Reading a nanobody interface with TnpV

A histidine ends the chain of TnpV, a protein from Bacillota, and offers its ring to a binder at a site that joins this tail to neighboring helices. The binder here is a nanobody. All structures and outcomes below come from computation, with no affinity measured.

Target sequence: MSEETLFEKLGVKYIEKDGIFYPLITLGGEENSTDVGKYGRMWMDYIQKEYPQRYRSLVRFGKLHDKATKVNEVAYELLEDIENEWLRKHKPKQSNSFVEMYQLRTQARMIAEEVVLHDVVNCFH

Starting nanobody: QVQLQESGGGLVQPGGSLRLSCAASGTIDRFYAAGWYRQAPGKERELVASITYKGFADYAESVEGRFTISRDNVKNTLYLQMNSLKPEDTAMYYCRDSYSGSWGQGTQVTVSS

Structure prediction before any mutation:
């Protein structure tokens, strides 16, 4: 894609994630939401909806993004711990099978993410 | 099935301390965030403190610096250490497990001179 898009003319930046380019668009002058990570963004949506007074306080004192970054860090730490534990217990039938390993890692991620959403992301912080 | 039982409430003078416990029983397949909530008469139940399975804790602004939440994942027990208690801390205190969404019966904390 060599043609300059309208977004590029407006100075919109892009990031790559999973081989896909996403425009970095902020609304209302807020910082780039990807700065706090996937789980940090999900948590900011959660806290705004479920604990709006907490959200407003964190914004007012300039602590929202720091907390969101910490939530994202804690979320990924737990995610990796659960994935590793699950993969230790679930081995491929054929060692070195790429397809089996891909399927097992995908299953581990799905199981771990469900836990992380309930334990860390969709919680008060 | 997770069943929760709070204990440790009581009558205490302003400035005093109490330690609440929440024992979880039954089969716990997953360890999720847990929290302490409270409800004063005529008010809605409000979050007091939350803690993740690995110990990442956060507090309502009204109690930060005075209350400490902790957990013992071997005993499946949640604690709330309440220091410098004030009359406005008077409420029924409940624990909650975020995975099951279950509530205990509560334990009364009364702060009065």
């Amino acid at each position: 894609m060599s043609e300059e898009t309208l977004f590029e003319k407006l100075g919109v930046k892009y990031i790559e994630k999973d081989g896909i380019f996403y425009p970095l668009i902020t609304l209302g002058g807020e910082e780039n939401s990807t700065d706090v990570g996937k789980y940090g963004r999900m948590w900011m949506d959660y806290i705004q909806k479920e604990y709006p007074q907490r959200y407003r306080s964190l914004v007012r004192f300039g602590k929202l993004h720091d907390k969101a970054t910490k939530v994202n860090e804690v979320a990924y730490e737990l995610l990796e711990d659960i994935e590793n534990e699950w993969l230790r217990k679930h081995k491929p039938k054929q060692s070195n099978s790429f397809v089996e390993m891909y399927q097992l890692r995908t299953q581990a991620r799905m199981i771990a993410e469900e836990v992380v959403l309930h334990d860390v992301v969709n919680c008060f912080h | 099935q997770v069943q929760l039982q709070e204990s440790g409430g009581g009558l205490v003078q302003p400035g005093g301390s109490l330690r609440l416990s929440c024992a979880a029983s039954g089969t716990i397949d997953r360890f999720y965030a847990a929290g302490w909530y409270r409800q004063a008469p005529g008010k809605e139940r409000e979050l007091v403190a939350s803690i993740t399975y690995k110990g990442f804790a956060d507090y309502a602004e009204s109690v930060e610096g005075r209350f400490t939440i902790s957990r013992d994942n071997v005993k499946n027990t949640l604690y709330l250490q309440m220091n410098s208690l004030k009359p406005e801390d008077t409420a029924m205190y409940y624990c909650r497990d975020s995975y099951s969404g279950s509530w205990g019966q509560g334990t009364q904390v009364t702060v009065s001179s």

Numbering is sequential along each chain rather than by an antibody scheme. Initially, the nanobody's CDR2 loop meets the target's tail and helices, CDR1 lies against target V115 and D119, and CDR3 reaches target H118. Each round makes substitutions in the baseline, the best nanobody so far, and is judged against it.

What does Y32F/S50P/D58N do to the starting design?

Prediction: The combination is computed to be strongly unfavorable. No reliable pose emerges. Proline cannot keep binder S50's hydrogen bond to the target F124 backbone, and asparagine lacks the charge for binder D58's salt bridges with target R54 and K67, but no substitution is isolated.

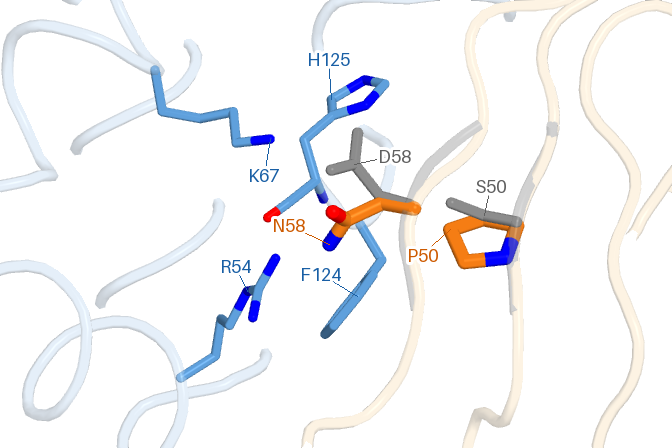
D58N and S50P are overlaid on the earlier pose, with old side chains gray, new ones orange, and target R54, K67, F124 and H125 blue. Throughout, dashed lines are the polar contacts of just the one model drawn; a bond that most other predictions lack is treated as absent in the text.

How does A33V/Y53S/D58E fare?

Prediction: It is computed to be strongly unfavorable. In the baseline, binder A33 and Y53 use their backbones to hydrogen-bond to target D119; the variant cannot be placed with confidence. Glutamate keeps the charge at position 58 but may reach too far, though either companion could be responsible.

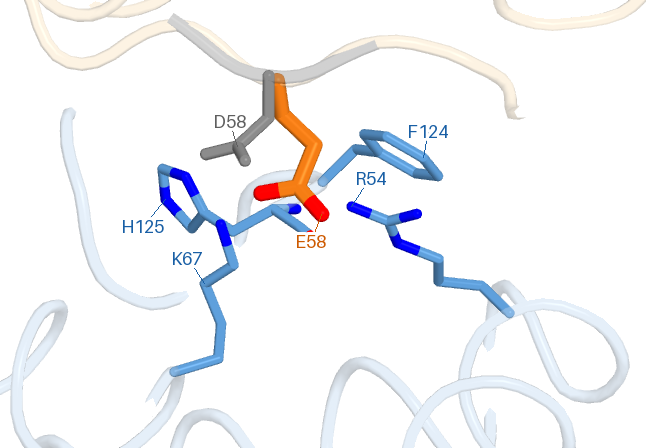
D58E is overlaid on the earlier pose near target R54, K67, F124 and H125.

What happens with Y32F alone?

Prediction: This substitution is computed to be strongly unfavorable. Binder Y32 rests against target V115 and D119, and removing its hydroxyl leaves no dependable pose. The hydroxyl appears to matter, although the contacts do not show why.

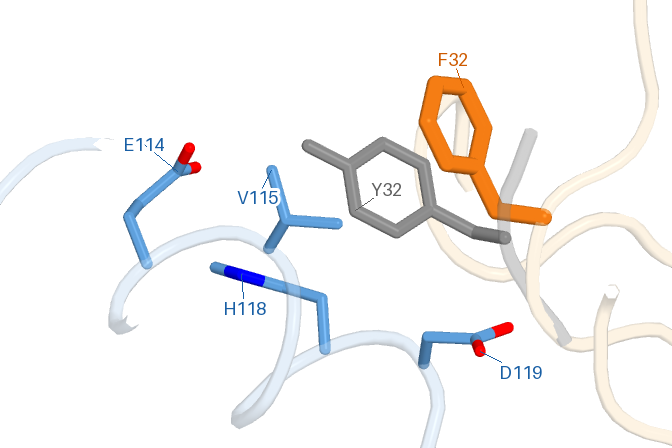
Y32F is overlaid on the earlier pose beside target V115 and D119.

What is the effect of G55N/S98K/G101D?

Prediction: The set is computed to be favorable and becomes the baseline. In CDR3, K98 keeps serine's hydrogen bond to the target H118 backbone, adds one to the N122 backbone, and lies against H118 and C123. Lysine's reach plausibly helps, since binder positions 55 and 101 make no lasting contact, but it is not tested alone. Meanwhile, binder T52 shifts from target V120 to C123 and H125.

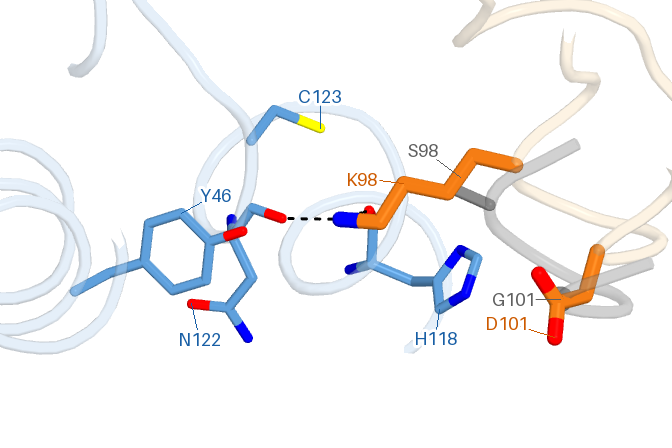
S98K and G101D appear with target Y46, H118, N122 and C123.

How does R30H/Y53P/F56L compare?

Prediction: It is computed to be roughly neutral, so the baseline stays. Binder position 30 loses its salt bridge to target D119, proline gives up tyrosine's hydrogen bond to target D81, and leucine covers less helix than phenylalanine. A new salt bridge from binder K54 to target D81 may partly compensate.

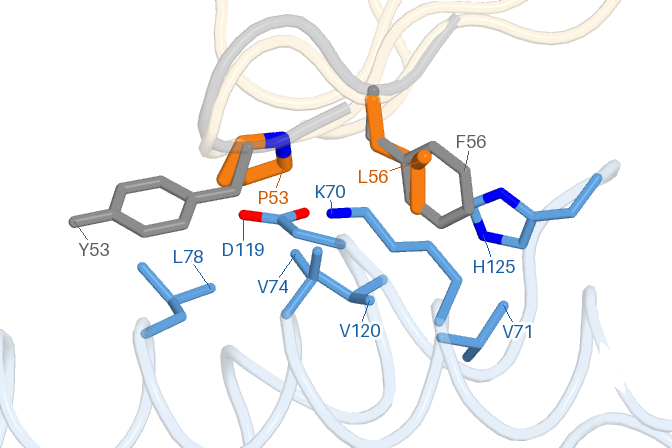
F56L and Y53P appear with target K70, V74, L78, D119 and H125.

What follows from K54R/D58A/Y99N?

Prediction: Together these are computed to be strongly unfavorable. The pose becomes uncertain. Binder K54 and Y99 only graze the target in the baseline, whereas D58 pairs with target R54 and K67 and hydrogen-bonds to H125. Losing that carboxylate is the likeliest cause.

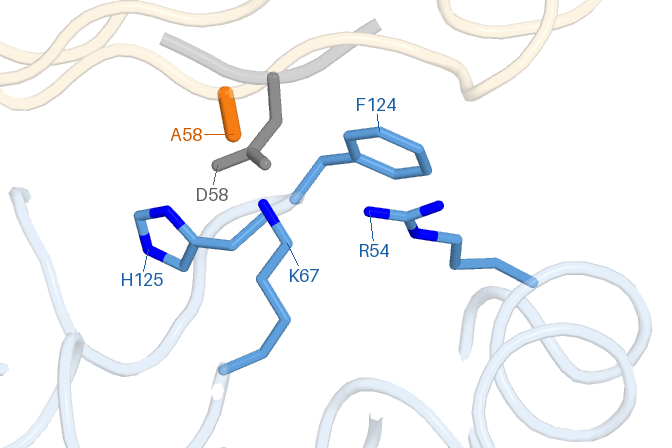
D58A is shown among target R54, K67, F124 and H125.

Where does A33V/F56Y/Y99Q leave the design?

Prediction: The result is computed to be strongly unfavorable. Binder V33 adds contact with target C123, Y56 loses target K67 and V71, and position 99 stays peripheral. Leucine at 56 sheds the same contacts in a neutral round, so these changes do not readily explain the drop.

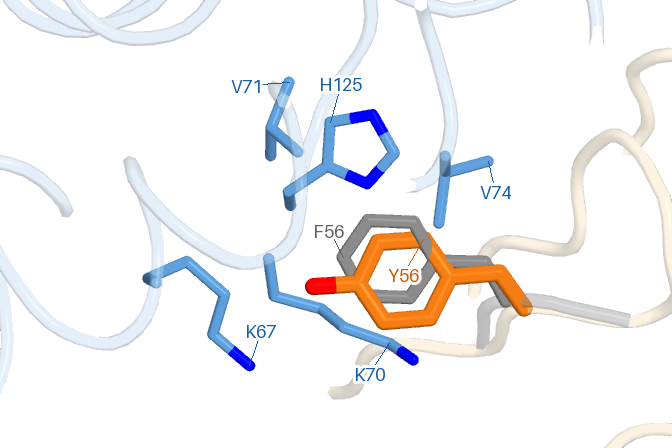
F56Y is shown beside target K67, K70, V71, V74 and H125.

What does D58G do by itself?

Prediction: It is computed to be strongly unfavorable. Glycine only brushes target F124 and H125, and the salt bridges to R54 and K67 vanish along with the hydrogen bond to H125. This basic patch seems to need an acidic partner, though added backbone flexibility may also hurt.

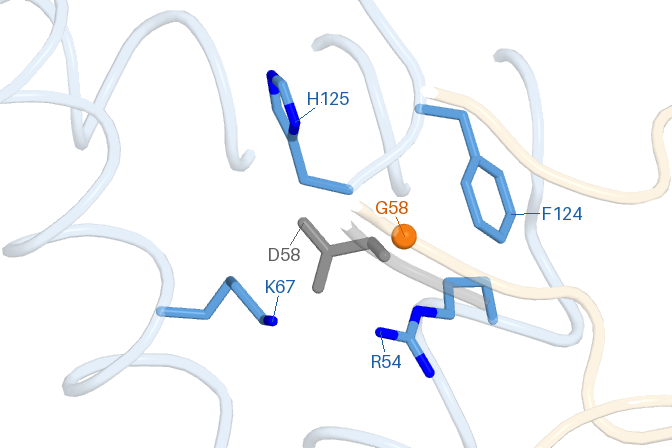
D58G appears with target R54, K67, F124 and H125.

How does F56I fare?

Prediction: The swap is computed to be strongly unfavorable. Binder F56 spreads across target K67, K70, V71, V74 and H125, while the variant has no trustworthy pose. Isoleucine branches close to the backbone and may fit where leucine does only with strain; hydrophobicity alone seems insufficient.

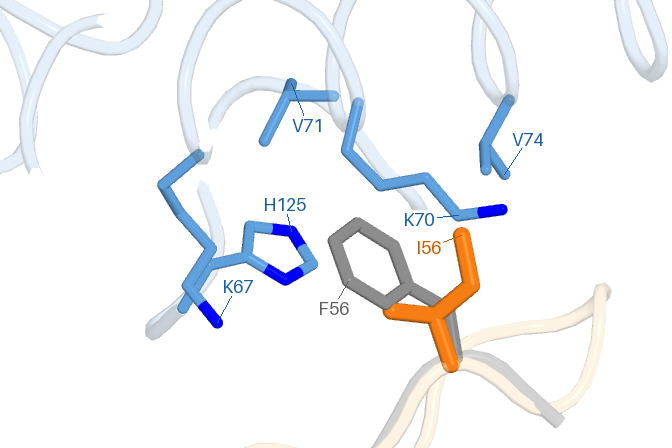
F56I is overlaid on the earlier pose against target K70, V71, V74 and H125.

What comes of R30M/Y53V/F56Y?

Prediction: This trio is computed to be strongly unfavorable. Its placement is unresolved. Methionine cannot reproduce binder R30's salt bridge to target D119, nor valine Y53's hydrogen bond to target D81. Tyrosine at 56 again accompanies a large drop, but never on its own.

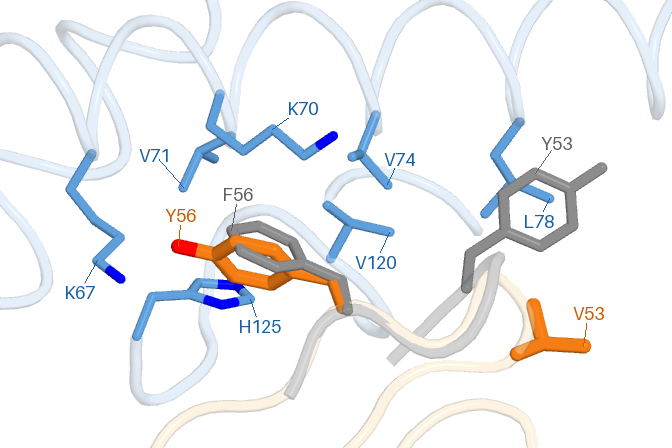
F56Y and Y53V are overlaid on the earlier pose near target V71, V74, L78 and H125.

What is the outcome of F56W/Y59Q/Y99T?

Prediction: The change is computed to be about neutral and is not kept. Binder W56 retains most of phenylalanine's packing, Q59's backbone hydrogen-bonds to target R54, and T99 hydrogen-bonds to target D119. Losses elsewhere, including binder D58's hydrogen bond to target H125, may cancel those gains.

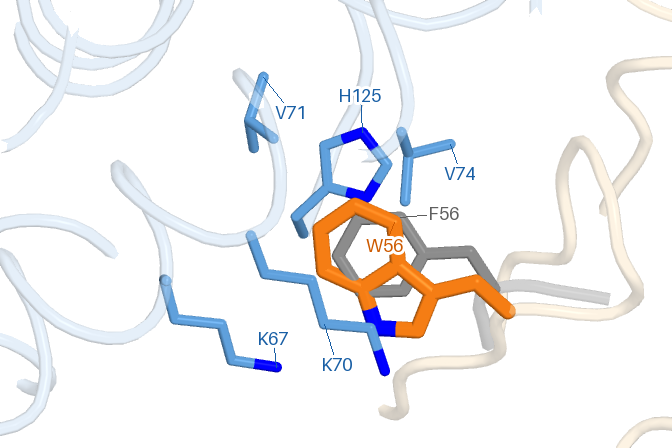
F56W is shown with target K67, K70, V71, V74 and H125.

What does Y99L do?

Prediction: It is computed to be unfavorable. Binder Y99 skims target H118 and D119, and leucine skims only H118. Binder Y32 also loses contact with target L78 and V115, so the cost may be indirect.

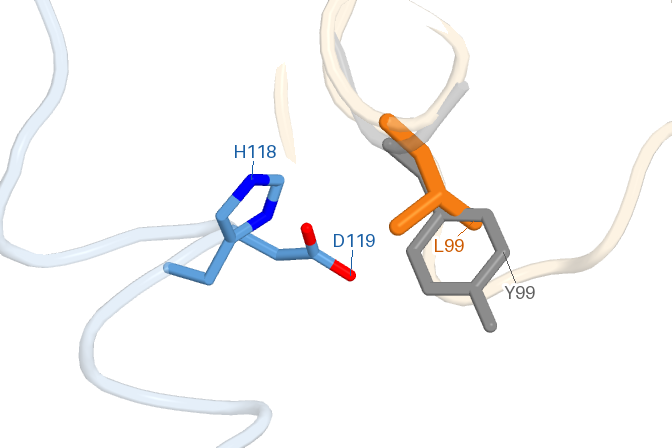
Y99L appears beside target H118 and D119.

How does T52A/N55G/F56L compare?

Prediction: Computed to be essentially neutral, it leaves the baseline in place. Alanine gives up threonine's packing against target C123 and H125, and leucine loses target K67 and V71. In possible compensation, binder R30 pairs with target D81 and binder F31 settles against target L78 and D81.

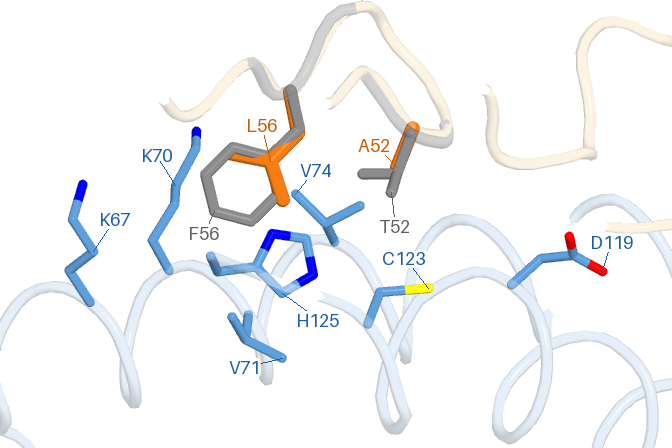
F56L and T52A appear with target K70, V74, C123 and H125.

What happens with F31Y?

Prediction: This substitution is computed to be favorable and is carried forward. In CDR1, F31 has no lasting target contact, whereas Y31 nestles against target L78, I82, V115 and D119. Tyrosine may suit this hydrophobic patch with a polar rim. Binder R30 gains a salt bridge to target D81 and binder A33 regains its backbone hydrogen bond to target D119, while binder Y32 loses its packing.

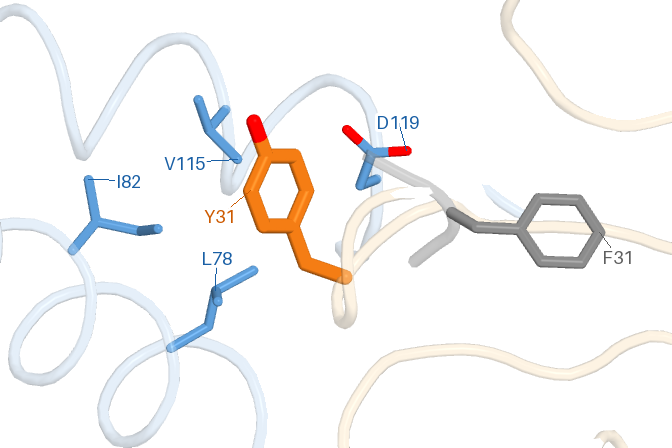
F31Y is shown with the old binder overlaid on the new pose, near target L78, I82, V115 and D119.

What does D58G do in this baseline?

Prediction: Again it is computed to be strongly unfavorable. The salt bridges to target R54 and K67 disappear, and binder S50 stops packing against target F124. The CDR1 gain evidently cannot replace the aspartate.

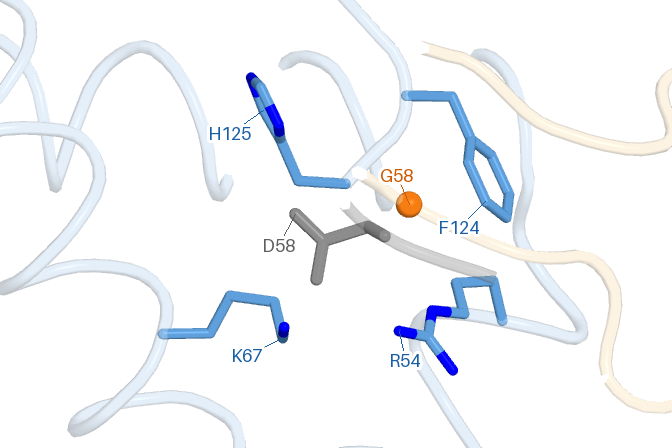
D58G is shown among target R54, K67, F124 and H125.

How does Y31D fare?

Prediction: It is computed to be unfavorable. Aspartate keeps none of tyrosine's contacts with target L78, I82, V115 and D119. It is probably too short and polar for the patch, and nearby target acids may repel it.

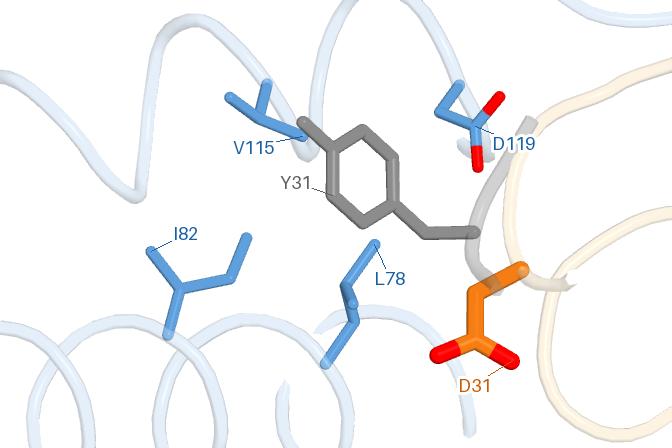
Y31D appears with target L78, I82, V115 and D119.

What is the effect of D58R?

Prediction: The charge reversal is computed to be strongly unfavorable. No convincing pose remains. A long, positive side chain replaces the partner of target R54 and K67, probably bringing both repulsion and crowding.

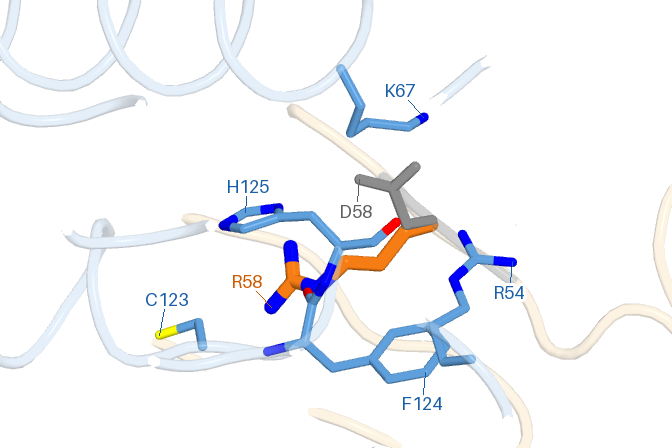
D58R is overlaid on the earlier pose near target R54, K67, F124 and H125.

What follows from R30F/S50K/Y59F?

Prediction: The set is computed to be strongly unfavorable. It yields no reliable placement. Phenylalanine cannot keep binder R30's salt bridges to target D81 and E85, and lysine may be too bulky where binder S50 hydrogen-bonds to the target F124 backbone. The separate costs are unknown.

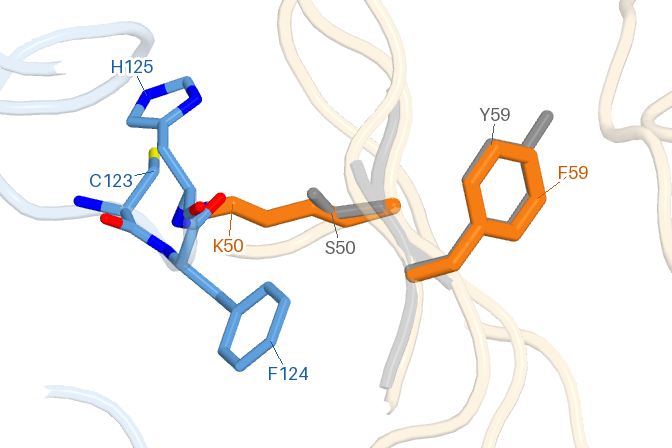
S50K and Y59F are overlaid on the earlier pose beside target C123, F124 and H125.

The best design overall carries F31Y/G55N/S98K/G101D. It is computed to be strongly favorable relative to the start, with a confidently modelled interface.

Final nanobody: QVQLQESGGGLVQPGGSLRLSCAASGTIDRYYAAGWYRQAPGKERELVASITYKNFADYAESVEGRFTISRDNVKNTLYLQMNSLKPEDTAMYYCRDKYSDSWGQGTQVTVSS

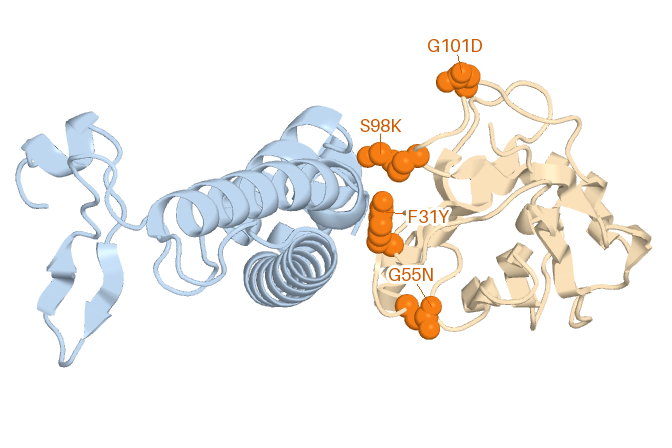
The final complex shows the target in pale blue and the binder in pale orange, with side chains that differ from the start as orange spheres.

The predictions most clearly favor aspartate at binder position 58, pairing with target R54 and K67 and hydrogen-bonding to H125. Around it, the favored design keeps a small serine at 50 against target F124 and phenylalanine at 56 over target V71 and V74. Leucine and tryptophan at 56 are tolerated in combinations.

Elsewhere, the predictions favor tyrosine at binder 31 on the patch formed by target L78, I82 and V115, and, as part of a set, lysine at 98 reaching the target backbone at H118 and N122. Binder R30, Y53 and K54 offer charges and a hydrogen bond to target E77, D81 and E85, though R30 and Y53 can be replaced in a neutral combination.

The predictions argue against removing or reversing the charge at binder 58, and against isoleucine at 56, aspartate at 31, leucine at 99 and, at least in the starting design, phenylalanine at 32. Proline or lysine at 50, valine at 33, tyrosine at 56 and glutamate at 58 are suspect, but appear only alongside other substitutions.